The starting design is a minibinder of 89 residues directed against Tfa of the Fels-2 prophage. All structures and outcomes described here are computational predictions, not assay results.

Target sequence: MSDYYYSFKEKGFFYKPDTESGDCPTDLIPLTDEHYHELMQGQVDGKYIEHRKGGPVLVEHREYTPEELVAQAEARKAELLAEAESAIAPLVRAVKLNIATDEEIKRLEAWELYSVMVNRVDTSNPDWPDVPVSQ

Starting binder: RIRLRDGDEVTVKLRSRGRVYEVTARLRRDEPVPVRVGDLTLSMKVVEKPDEIVLLFFFGDELVARAVIPKASSEMTASAKLHKNHIPR

The binder lays several strands and loops across the target. Its Lys49 and Glu52 both hydrogen-bond to target Tyr48, while its Phe58, Leu63 and Arg66 cover a helical patch formed by target Met40, Gln43 and Val44. On one flank, binder Arg1, Asp51 and Ala72 meet the target helix carrying Ala71, Gln72 and Ala75. On the other, the binder's C-terminal segment reaches target Glu10, Phe13, Phe14 and Tyr36. Each variant is built on, and compared with, the best design so far, called the template.

## Variant 1

K49N+R66M is predicted to be strongly deleterious. Binder Lys49 normally hydrogen-bonds to target Tyr48 and the Gly46 backbone, and binder Arg66 rests on target Gln43. Asparagine may be too short for those bonds, but the variant cannot be placed reliably and either replacement could be responsible.

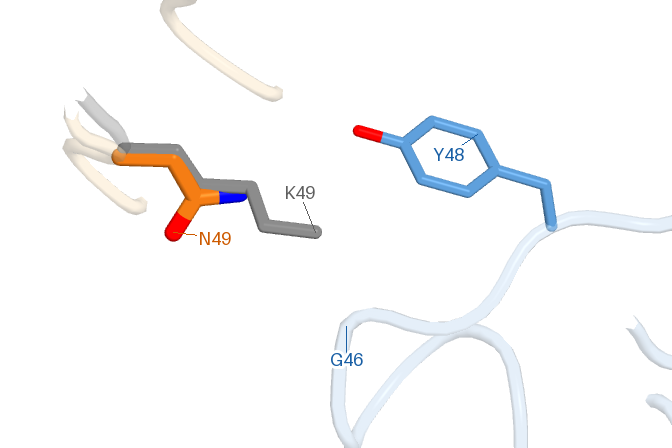
K49N laid onto the template's pose, with the old side chain gray, the new one orange, and target Gly46 and Tyr48 blue. Only one of the repeated predictions is pictured each time, with dashes for its possible hydrogen bonds; the text follows the consensus of the predictions, so the two can differ.

## Variant 2

With E62D+P70L, computed binding goes up, and this variant becomes the template. Binder Asp62 hydrogen-bonds to and lies against target Tyr4, which the glutamate only grazes. Binder Leu70 covers target Tyr64 and Glu68, whereas proline just brushes the latter. The binder also shifts, bringing its Val47 onto target Val44 and its Leu56 onto target Gln43. A better-placed carboxylate and a larger nonpolar surface may both contribute.

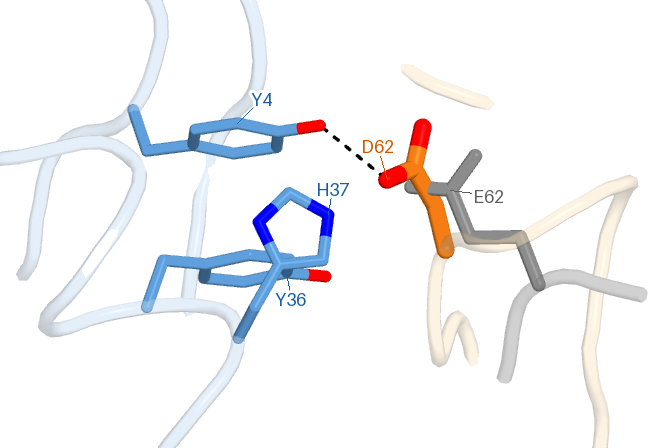
E62D beside target Tyr4, Tyr36 and His37.

## Variant 3

V47N+N85L is expected to reduce affinity. Binder Asn47 keeps little of valine's contact with target Val44, and binder Leu85 gives up asparagine's contact with target Tyr15. Binder Leu56 also leaves target Gln43 and Val44. A polar amide probably suits this patch poorly, though the two effects are not separated.

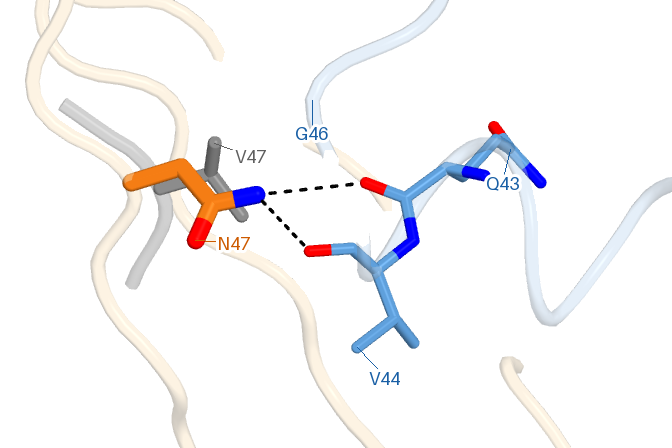
V47N facing target Gln43, Val44 and Gly46.

## Variant 4

R1L is predicted to be neutral, so the template stays. The leucine lies against target Glu79, which arginine only skims, but a nonpolar contact with an acidic residue presumably offers little.

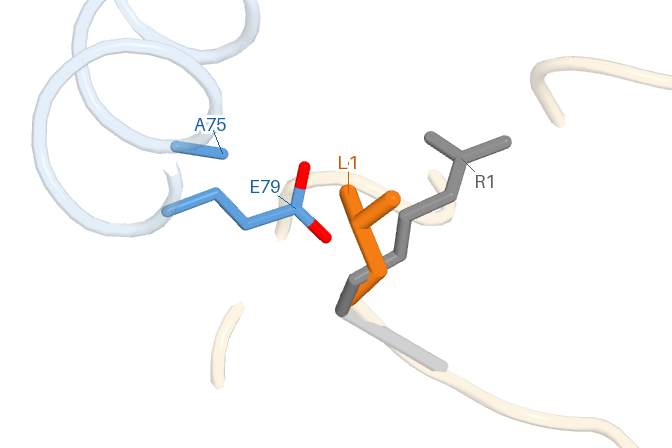
R1L near target Ala75 and Glu79.

## Variant 5

For V47D+K81H, computed binding goes down sharply. Binder Asp47 abandons target Val44, and binder His81 loses lysine's faint contact with target Glu10. As in variant 3, binder Leu56 disengages and binder Asp62 loses its bond to target Tyr4. Both results suggest that position 47 should be nonpolar, although neither isolates it.

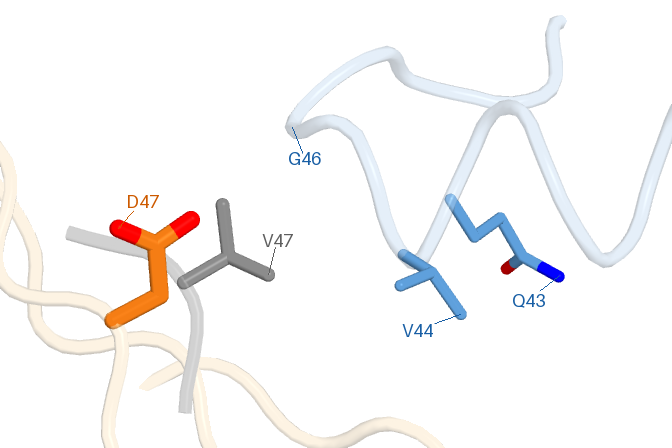
V47D with target Gln43, Val44 and Gly46.

## Variant 6

F58L+A72Q is expected to reduce affinity greatly. In the template, binder Phe58 sits on target Val44 and binder Ala72 on target Gln72. No dependable arrangement emerges for the variant, so lost aromatic surface and crowding at position 72 remain conjectures.

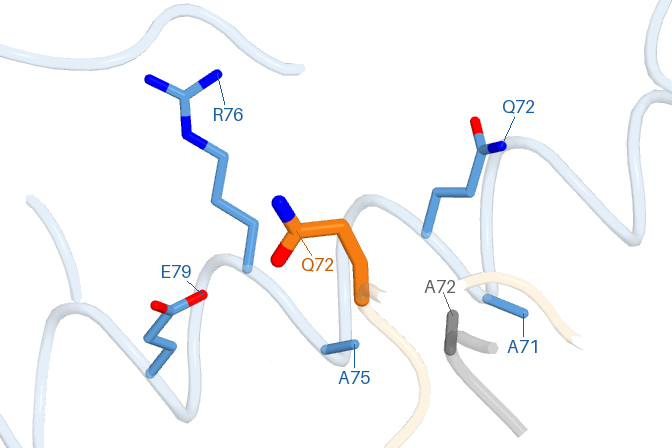
A72Q beside target Ala71, Gln72 and Ala75.

## Variant 7

L70Q+N85Q is predicted to be highly deleterious. It replaces binder Leu70, which lies on target Tyr64 and Glu68, and binder Asn85, which meets target Tyr15. Glutamine may be a poorer partner than leucine for the Tyr64 ring, but the model is too uncertain to show new contacts.

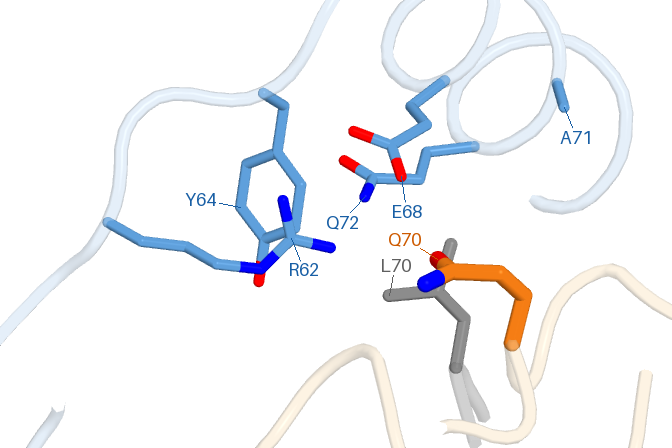
L70Q among target Tyr64, Glu68 and Gln72.

## Variant 8

With R1Y, computed binding goes down steeply. The replacement trades a marginal contact with target Glu79 for one with target Ala75. Elsewhere, binder His86 leaves target Tyr15 and binder Lys84 meets target Phe14. These small changes do not explain so large an effect.

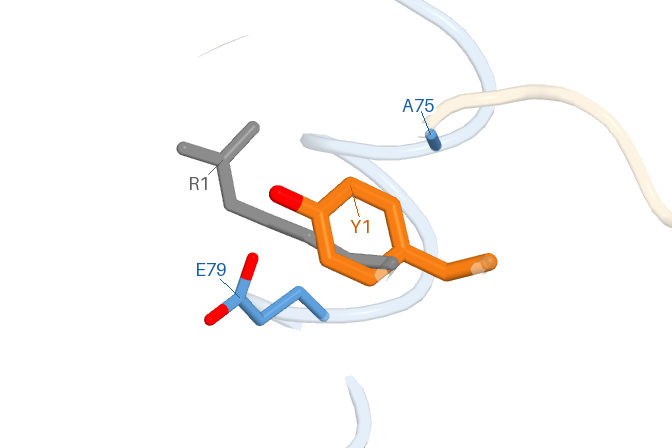
R1Y near target Ala75 and Glu79.

## Variant 9

V68Q+H86L is expected to enhance affinity, and both replacements are carried forward. Binder position 68 only grazes target Arg62, before and after. Position 86 moves from target Tyr15 to Phe13 and Phe14, whose rings are natural partners for leucine. That hydrophobic contact is a plausible source of the gain, though it is not tested alone.

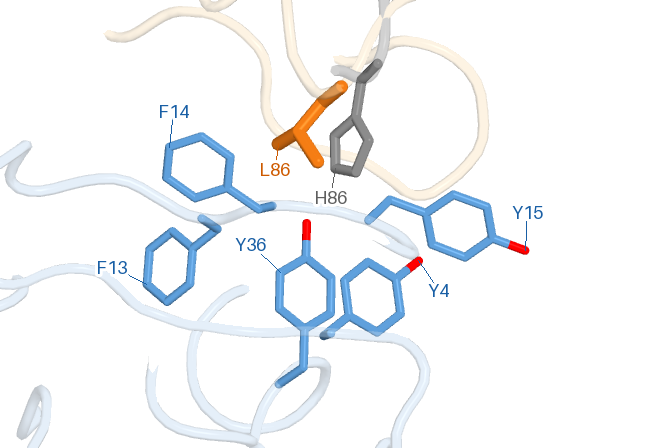
H86L among target Phe13, Phe14 and Tyr15.

## Variant 10

E52R+H83E is predicted to be severely deleterious. Binder Glu52 hydrogen-bonds to target Tyr48 and forms a salt bridge with target Arg62, whereas the new arginine does neither. Binder Glu83 adds only glancing contacts where histidine has no stable one. The binder shifts, pulling its Val47 off target Val44. Charge reversal beside a target arginine is a likely contributor.

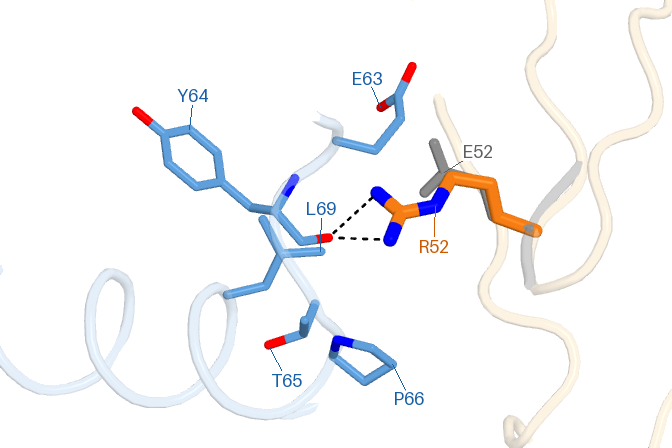
E52R near target Glu63, Tyr64 and Thr65, with the old binder laid onto the new pose.

## Variant 11

A72F makes computed binding go down markedly. Phenylalanine keeps alanine's contact with target Gln72 and adds target Ala75. Elsewhere, binder Asp62 loses a hydrogen bond to target Tyr36, while binder Asn85 gains one to the backbone of target Tyr15. The contacts give no clear explanation, although a bulky ring may disturb how the binder seats.

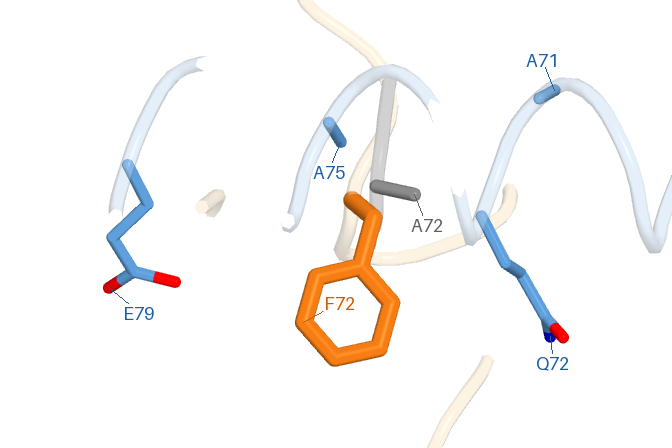
A72F against target Ala71, Gln72 and Ala75.

## Variant 12

R1K+L70F is expected to reduce affinity substantially. In this template, binder Arg1 has no persistent contact, while binder Leu70 fits among target Tyr64, Glu68 and Gln72. A rigid ring may not fit there, but the variant's placement is unresolved, and R1Y shows that position 1 can also matter.

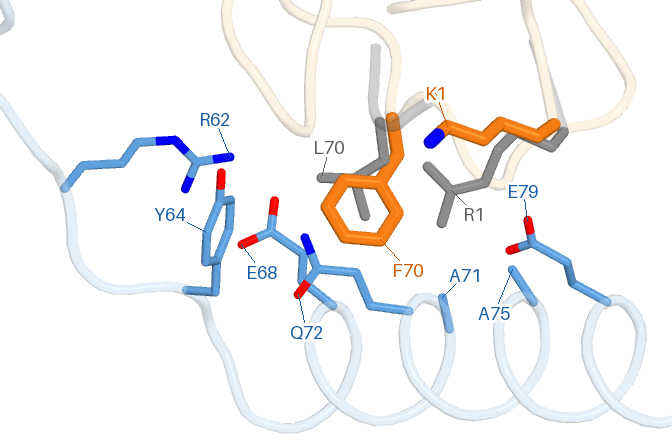
R1K+L70F laid onto the template's pose, with target Tyr64, Glu68, Gln72 and Glu79.

## Variant 13

K49F is predicted to be strongly deleterious. Binder Lys49 runs along target Gly46 and Tyr48 and hydrogen-bonds to the glycine's backbone. No trustworthy complex results with phenylalanine, which cannot donate that bond. Together with variant 1, this suggests a need for both reach and a donor group.

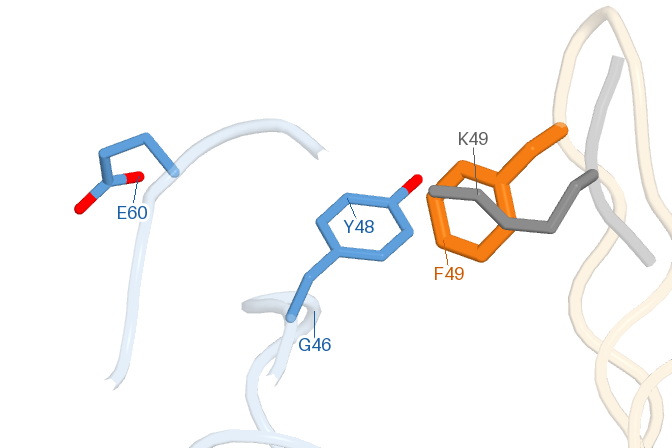
K49F beside target Gly46, Tyr48 and Glu60.

## Variant 14

With D51N+L70M, computed binding is essentially unchanged, and the template is retained. Binder Met70 touches the same target residues as leucine, and binder Asn51 sits more fully on target Gln72 than aspartate does. A flexible nonpolar chain appears to be an adequate substitute at position 70.

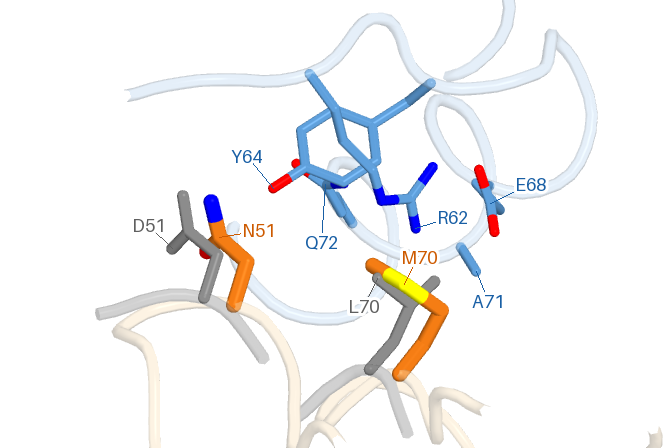
D51N+L70M with target Tyr64, Glu68 and Gln72.

## Variant 15

D51T+E52Y is expected to reduce affinity sharply. Binder Asp51 scarcely meets the target, whereas binder Glu52 engages target Tyr48 and Arg62. The new contacts cannot be assigned, but loss of the position 52 carboxylate would account for both this result and variant 10.

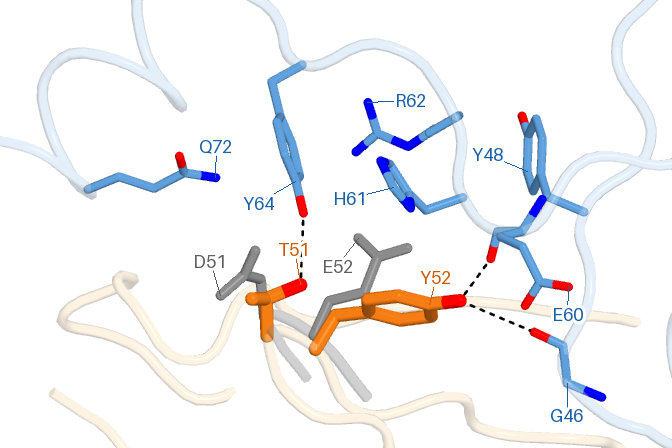
D51T+E52Y near target Tyr48, Arg62, Tyr64 and Gln72.

## Variant 16

For L70P+A72D, computed binding goes far down. Proline lacks leucine's reach toward target Tyr64, Glu68 and Gln72, and aspartate puts a charge where alanine meets target Gln72. Either could hurt, and the variant yields no reliable structure to distinguish them.

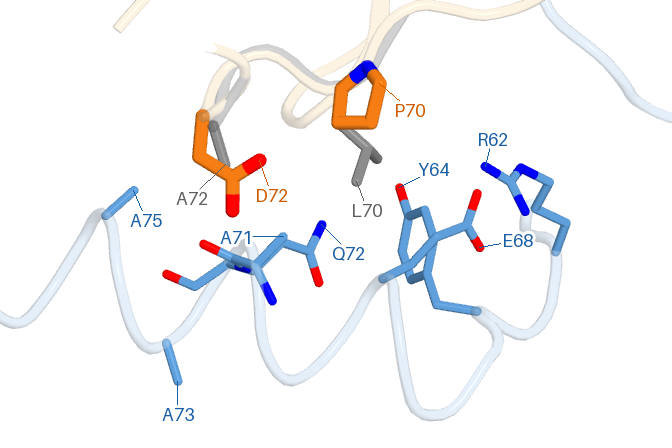
L70P+A72D laid onto the template's pose, with target Tyr64, Glu68 and Gln72.

## Variant 17

L63V is predicted to be beneficial and is kept. Valine retains leucine's contact with target Met40 and adds target Gln43. Farther away, binder Gln68 settles on target Arg62, and binder Asn85 forms a backbone-to-backbone hydrogen bond with target Tyr15. Valine is compact and favors strands, which may help this strand sit against the target helix.

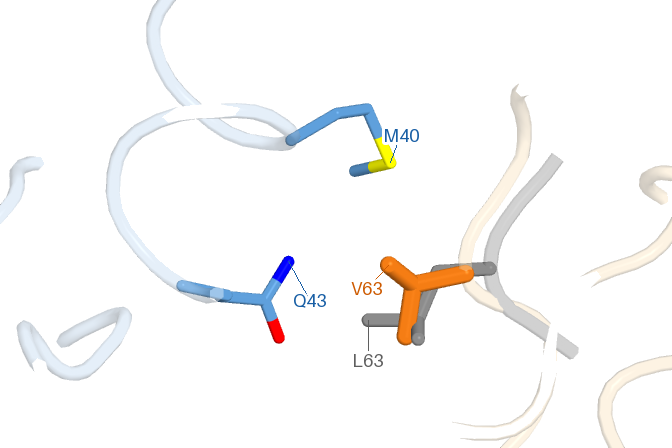
L63V against target Met40 and Gln43.

## The resulting design

The best design overall is variant 17, which carries E62D+L63V+V68Q+P70L+H86L. Its computed binding is far above that of the start, and its interface is modelled with confidence.

Final binder: RIRLRDGDEVTVKLRSRGRVYEVTARLRRDEPVPVRVGDLTLSMKVVEKPDEIVLLFFFGDDVVARAQILKASSEMTASAKLHKNLIPR

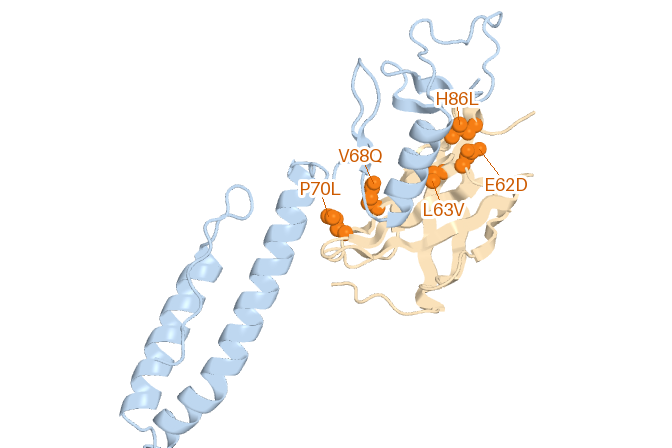
The final complex, with the target pale blue, the binder pale orange and the side chains that differ from the start as orange spheres.

## What the predictions favor

Over target Met40, Gln43 and Val44, the predictions favor a nonpolar face, supplied by binder Val47, Leu56, Phe58 and Val63. Beside it they favor specific polar groups: a long donor at binder position 49 for the backbone of target Gly46, and a carboxylate at position 52 for target Tyr48 and Arg62.

At target Tyr64, Glu68 and Gln72, the preferred arrangement is leucine or methionine at binder position 70, with a small alanine at 72. On the opposite flank, binder Leu86 nestles among target Tyr4, Phe13, Phe14 and Tyr36, supported by hydrogen bonds from binder Asp62 and the Asn85 backbone.

The clearest things to avoid, each tested alone, are phenylalanine at binder position 49 or 72 and tyrosine at position 1, where arginine ultimately forms a salt bridge with target Glu79. Paired replacements argue more tentatively against polar residues at 47, loss of the acid at 52, and proline, glutamine or phenylalanine at 70.